Nanobody replacements against an EthD domain-containing protein

The target, an EthD domain-containing protein: MTVTMMALYKEPADREKFEKHYFETHIPLVKKIPGLQKVEVSRFSGKSAPYYLMATLYFNNKDERKAGLGSPEGQATTDDLPNFADPSSVTIAFAEII

The starting nanobody: EVQLVESGGGLVQPGGSLRLSCAASGFTSDISVIGWFRQAPGQEREFVAAIMHGINGTDYSDSAEGRFTISRDNAKNTVYLQMNSLKPEDTGVYFCARIRFFGGPEFADVWGQGTQVTVSS

Modelled complex:
Amino acid sequence: MTVTMMALYKEPADREKFEKHYFETHIPLVKKIPGLQKVEVSRFSGKSAPYYLMATLYFNNKDERKAGLGSPEGQATTDDLPNFADPSSVTIAFAEII
Amino acid sequence: EVQLVESGGGLVQPGGSLRLSCAASGFTSDISVIGWFRQAPGQEREFVAAIMHGINGTDYSDSAEGRFTISRDNAKNTVYLQMNSLKPEDTGVYFCARIRFFGGPEFADVWGQGTQVTVSS
Repeated sequence: MTVTMMALYKEPADREKFEKHYFETHIPLVKKIPGLQKVEVSRFSGKSAPYYLMATLYFNNKDERKAGLGSPEGQATTDDLPNFADPSSVTIAFAEII
Repeated sequence: EVQLVESGGGLVQPGGSLRLSCAASGFTSDISVIGWFRQAPGQEREFVAAIMHGINGTDYSDSAEGRFTISRDNAKNTVYLQMNSLKPEDTGVYFCARIRFFGGPEFADVWGQGTQVTVSS
């Protein structure tokens, strides 16, 4: 069963600075995660949206998600978070595709 | 150096509740994950629940979902596992661990000593 990890980011202090690092550095690190099938990035619409941006990472199953996220490559993406976001503004959630 | 100390285990009847604590010391401001794992006799340690340090996020095993709640008190540097609707199959030694991002027990670099949970009628 396909599973996901979602990373949700609140409004950053500086959108240009956030997106420059995010797309030039962070996303390339994410794409190195073993077992990652797809990554989708969504920017929220509307003034009242609870978040600014969401990434959805797709894996074939829970075991492959755990192995990928726990790998050195997965750790590298986690280590990069403070370089572009306040860690307290980041929320991670896990889901199954039904 | 990170140290983890579990407490709160005990003997409880089926359907009962327990709250486990994992007191952490030596943590830096780095992003990390604290997980609860359990081990029944003759079994491998299995994932129960995890909560992030530094950022927001939790995860639960299928068996824990809906019955267990993991939470964190940052001021006390303590992670809690509230276990409700306990079943005999929840019996085992419960360990907390610091792990790399939501990986399995093989990715843990610090383990607590464990606390026994026994659910029996």

The site combines a largely helical stretch of the target, from K62 to S88, with strand residues including M5 and V90 to F94. The binder's CDR2 pairs with the strand backbone, its CDR3 lies across helix and strand, and its CDR1 touches target T78, L81 and P82. Numbering is sequential along each chain and follows no antibody scheme. All structures and binding outcomes here are computed, not measured.

Will the target be bound less tightly after the binder replacements N56L and G103W? Yes, far less tightly, the prediction says. In CDR2, N56 hydrogen-bonds to the backbone of target S88 and V90, which a leucine side chain cannot do. In CDR3, G103 grazes target K66 and G70, where tryptophan may not fit. The mutant has no reliable placement, and either change could be responsible. The starting design remains the parent, the best design so far, on which each mutant is built.

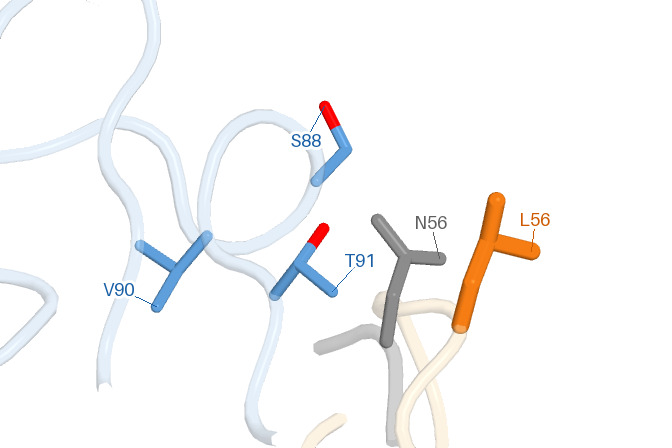
N56L on the parent's pose near target S88, V90 and T91, with the old side chain gray, the new one orange and target residues blue. Each close-up shows one of several predicted models, with close polar atoms joined by dashes; the discussion ignores those that don't recur across predictions.

Do R100L and F102Y give the target a stronger partner than the parent? No, a much weaker one is predicted. In CDR3, R100 hydrogen-bonds to the backbone of target G70 and rests against Q75, while binder F102 meets target F94. Leucine gives up that bond and tyrosine adds a hydroxyl to a nonpolar contact, but their effects cannot be separated.

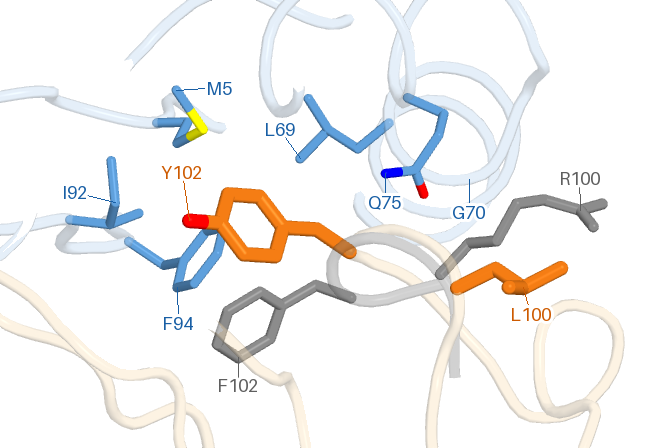
R100L and F102Y on the parent's pose, near target G70, Q75 and F94.

Would you expect N56R to help this binder engage the target? Yes, it is predicted to help, and the mutant becomes the parent. Arginine loses asparagine's side-chain hydrogen bonds but keeps the backbone pairing with target V90 and I92 and the contact with T91. Binder D59 also gains a salt bridge to target R65, which may contribute.

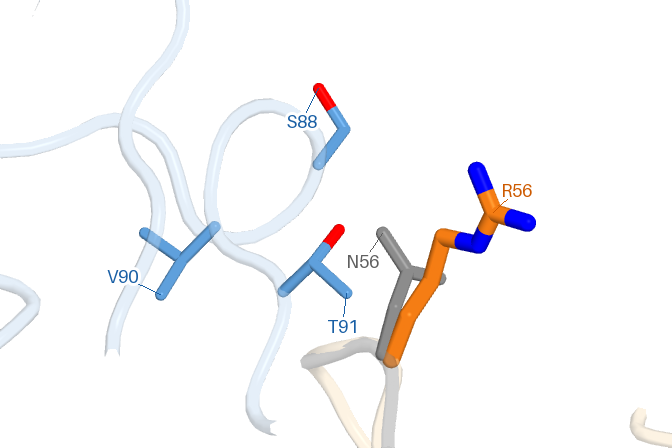
N56R beside target S88, V90 and T91.

Is I55T favourable or unfavourable for binding? Strongly unfavourable, as modelled. In CDR2, I55 sits against target P87, V90 and I92, all nonpolar. Threonine is smaller and carries a hydroxyl, so it probably suits this patch poorly, and no dependable bound arrangement emerges.

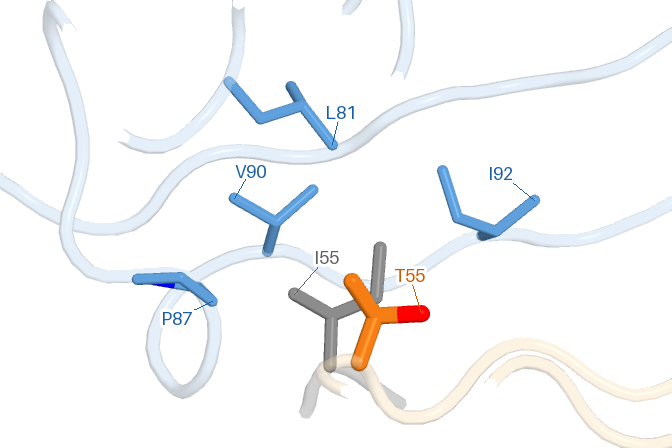
I55T beside target L81, P87, V90 and I92.

Is this binder worse than the parent after G57M? Yes, it is predicted to bind far worse. Binder G57 only brushes target I92, but it adjoins the residue that pairs with the strand. There may be no room for a long side chain here, though the mutant's placement is too uncertain to show it.

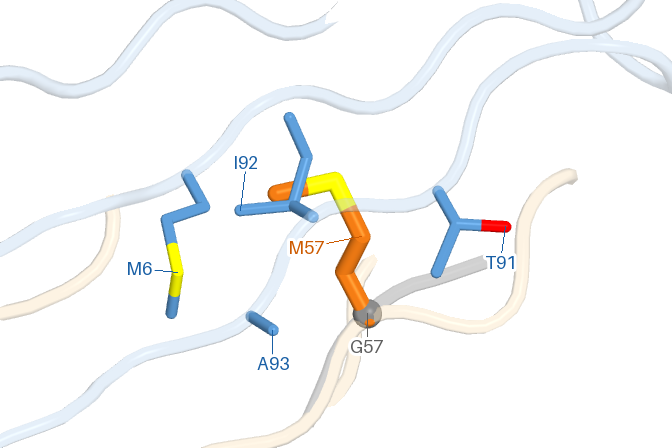
G57M on the parent's pose, near target M6, T91, I92 and A93.

Will the target be held less tightly after D59E? Yes, computed binding falls sharply. In the parent's CDR2, D59 forms salt bridges with target R65 and K66 and touches F94. Glutamate keeps the charge but reaches one carbon farther, which suggests that the exact position of the carboxylate matters.

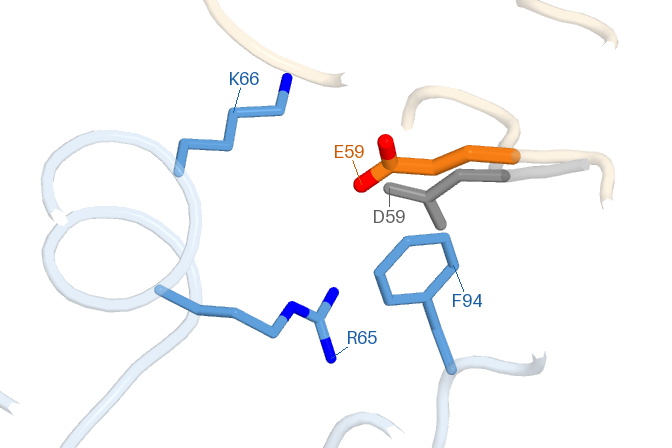
D59E beside target R65, K66 and F94.

Does F107I give the target a stronger partner? No, a far weaker one is expected, with no convincing fit. In CDR3, F107 lies against target A67 and G70. Such small residues leave a shallow helix surface, which a flat ring probably covers better than a short, branched chain.

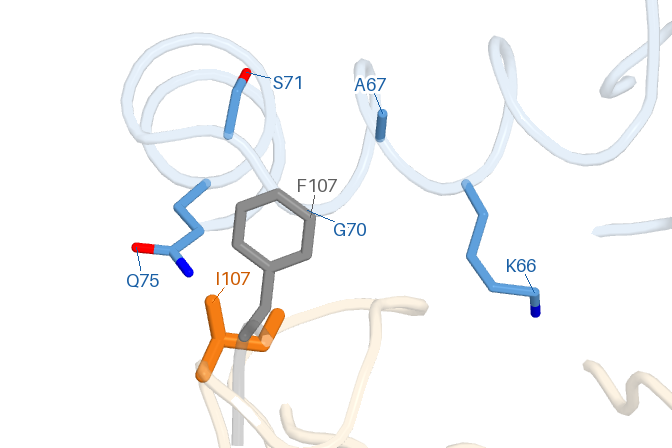
F107I beside target A67, G70 and S71.

Should R56P help the binder engage the target? Yes, predicted engagement improves, and proline is carried forward. The backbone hydrogen bond to target I92 survives, while the bond to V90 and the contact with T91 go. Binder F107 gains target S71, but binder M52 and I55 lose their packing against target I92. The contacts alone do not explain the gain; proline may steady the loop.

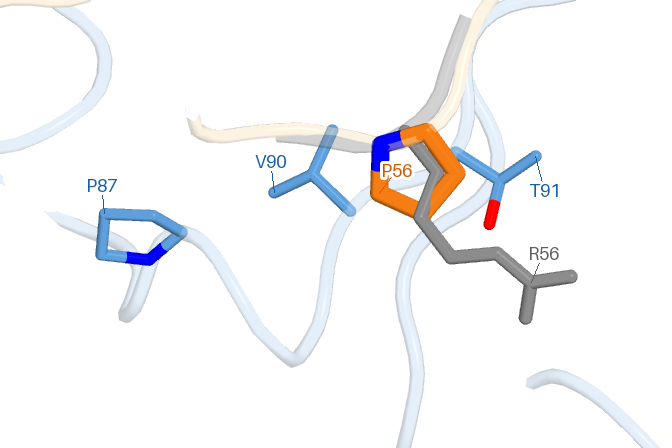
R56P beside target P87, V90 and T91.

Are G54A and P56L together favourable or unfavourable? Very unfavourable in the prediction, which leaves the binder's position unresolved. In the parent, G54 skims target P87 and P56 bonds to the backbone of target I92. Both replacements alter the backbone shapes open to CDR2, so either might disturb it.

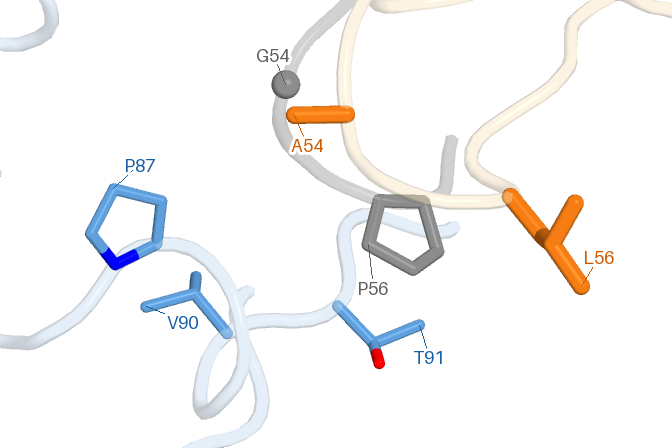
G54A and P56L on the parent's pose, near target P87, V90 and T91.

Does M52T make a worse binder than the parent? Yes, modelled binding is much worse. In CDR2, M52 lightly touches target T78 and I92, whereas threonine makes no lasting contact. Binder I55 and F101 gain packing against target I92, so the contacts offer no clear explanation for so large a loss.

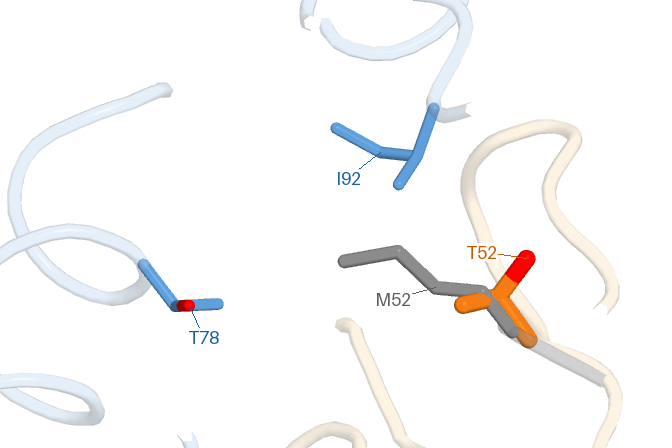
M52T beside target T78 and I92.

Will the target be bound less tightly after I55V and R100K? No, more tightly by prediction, and both enter the parent. Valine keeps isoleucine's nonpolar contacts with target P87 and V90. Lysine still lies along target G70 and Q75, without arginine's hydrogen bond to G70, and binder I31 gains target P87. This mutant alone cannot show which replacement helps.

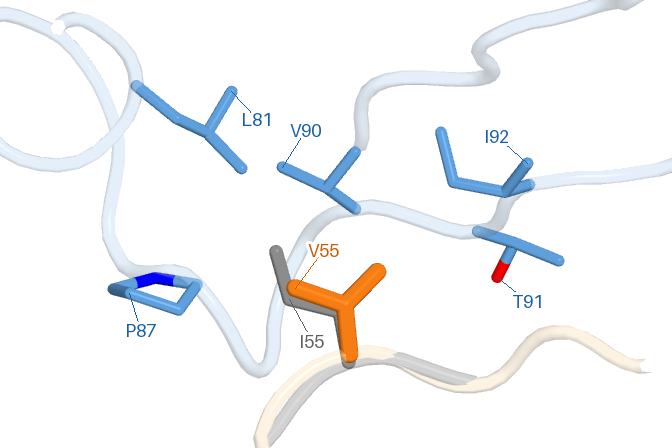
I55V beside target P87, V90 and I92.

Do V55W and F101K offer the target a stronger partner? No, the computed partner is far weaker and has no settled position. Tryptophan may crowd the spot that valine fills beside target P87 and V90. In CDR3, F101 nestles against target M5, L69 and T78, where lysine would put a charge in largely nonpolar surroundings. Either could be costly.

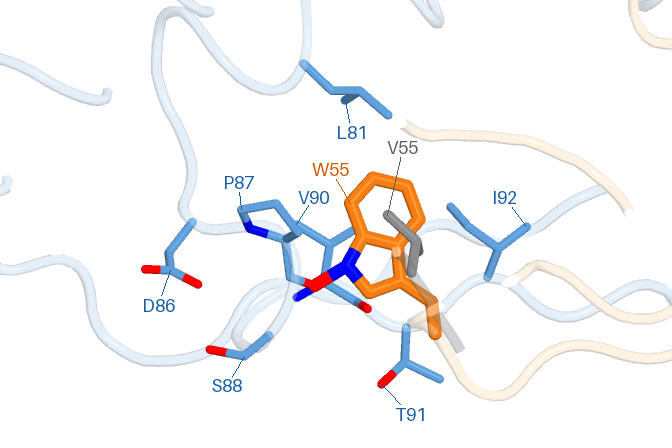
V55W beside target L81, P87, V90 and I92.

Would you expect D59Q to help engagement? No, it is predicted to hinder it greatly. Neutral glutamine cannot reproduce aspartate's salt bridges to target R65 and K66, and it is also longer. Together with D59E, this points to a need for a short acidic side chain.

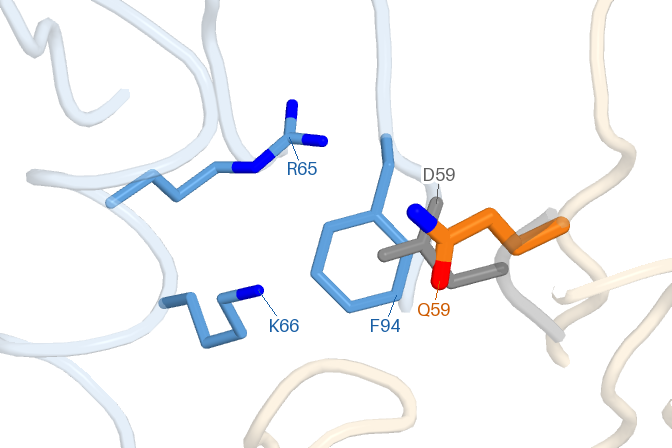
D59Q beside target R65, K66 and F94.

Is P56L alone favourable or unfavourable? Highly unfavourable for predicted binding. Proline keeps a backbone bond to target I92, while leucine yields no trustworthy complex. Leucine is thus enough to do harm here, and may also account for the earlier double mutants that contain it.

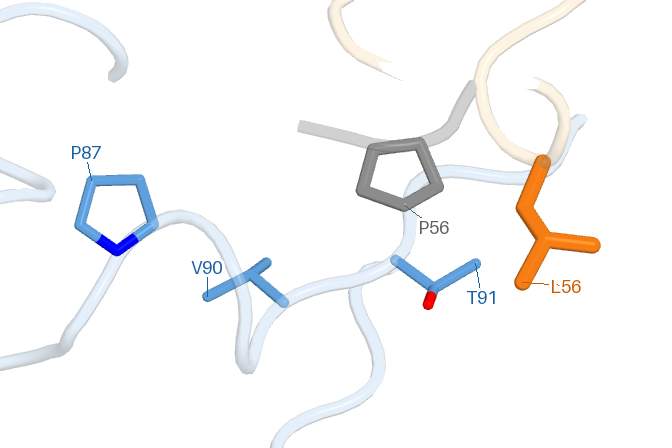
P56L on the parent's pose, near target P87, V90 and T91.

Is the binder worse after P56R and T58R? No, it is predicted to bind better, and both are kept. Unlike proline, R56 has a backbone NH, and it restores the bond to target V90 and the contact with T91. Binder position 58 only grazes target I92 and F94, before and after. The restored contacts need not explain the gain, since proline outdoes arginine in an earlier parent and T58R is never tried alone.

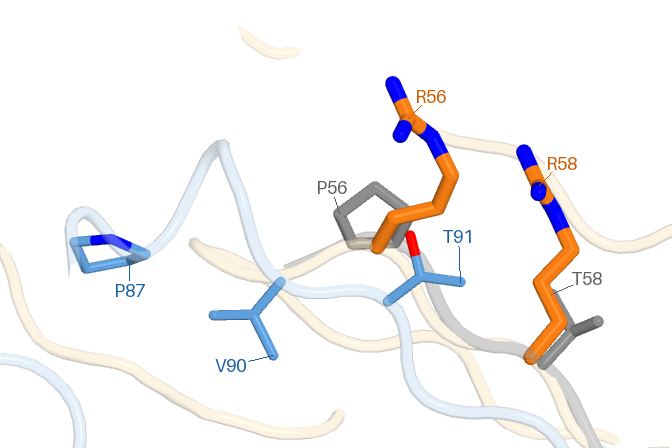
P56R and T58R with target P87, V90 and T91.

Will the target be held less tightly after R58K and F101P? Yes, much less tightly, as modelled. Binder position 58 stays marginal. Proline at 101 keeps target T78 but loses M5, L69 and the backbone hydrogen bond to Q75. Other contacts rearrange, with binder F102 reaching target L69 and binder F47 leaving target K66. Loss of the aromatic ring is the likelier cause, though it is not isolated here.

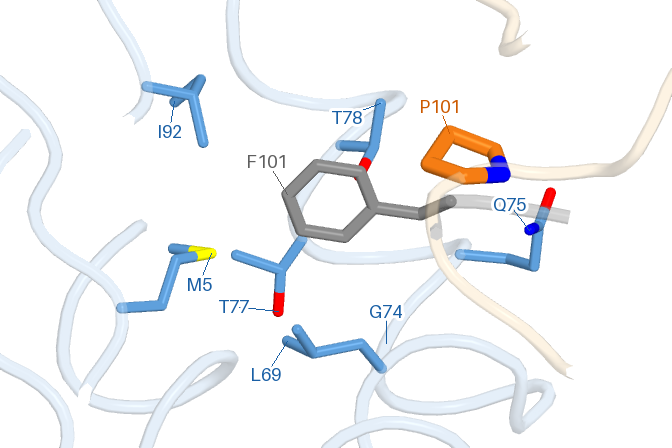
F101P beside target M5, L69, Q75 and T78.

Do R56H and G104D give the target a stronger partner? No, a far weaker one is predicted. Histidine keeps the strand pairing and adds a hydrogen bond to the backbone of target S88. In CDR3, D104 brushes target A67 as well as the K66 that glycine skims. Binder K100 and F107 lose target G70 and A67 respectively, so CDR3 may loosen, but neither replacement can be singled out.

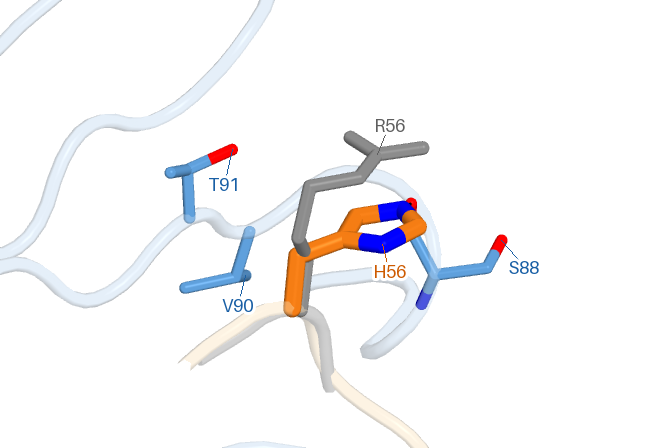
R56H beside target S88, V90 and T91.

Would you expect K100R to help the binder engage? No, computed engagement is far poorer. Arginine keeps the contact with target Q75 but loses G70, and binder F107 comes off target S71. Since the charge is unchanged, the slimmer lysine probably fits this parent's helix contact better.

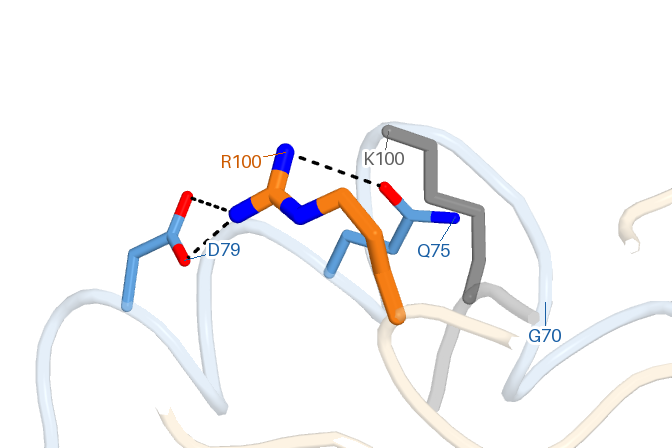
K100R beside target G70, Q75 and D79.

Is F101V favourable or unfavourable? Strongly unfavourable, the prediction says. Like proline, valine retains target T78 but loses M5, L69 and the bond to Q75. Binder D59 also loses its salt bridge to target K66, and binder V55 leaves target V90. Being nonpolar appears insufficient without the ring's reach.

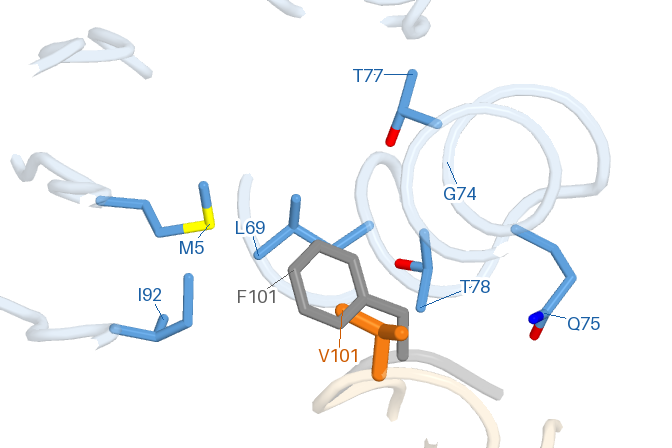
F101V beside target M5, L69, Q75 and T78.

The best design overall carries I55V, N56R, T58R and R100K, and is predicted to bind far better than the start, with a confidently modelled interface: EVQLVESGGGLVQPGGSLRLSCAASGFTSDISVIGWFRQAPGQEREFVAAIMHGVRGRDYSDSAEGRFTISRDNAKNTVYLQMNSLKPEDTGVYFCARIKFFGGPEFADVWGQGTQVTVSS

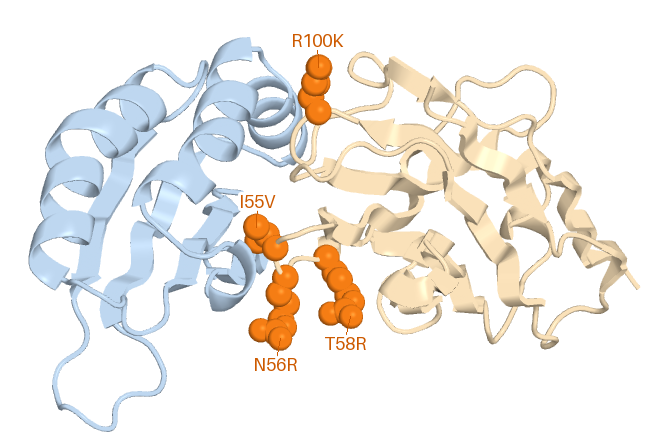
The final complex, with the target pale blue, the binder pale orange and side chains that differ from the start as orange spheres.

Against this target, the predictions favour an aromatic CDR3, with F101 reaching target M5, L69 and T78, F102 meeting target I92 and F94, and F107 covering target A67, G70 and S71. Beside them, lysine is preferred to arginine at binder position 100. In CDR2 they favour a compact nonpolar residue at 55 against target P87 and V90, backbone pairing from 56 to the target strand, and aspartate at 59 beside target R65 and K66. Arginine or proline serves at 56, with the best result from arginines at both 56 and 58. Binder M52 and G57 are worth keeping despite their light contacts. The predictions argue against threonine at 55, leucine at 56, a longer side chain at 59, and smaller aliphatic residues in place of the rings at 101 and 107.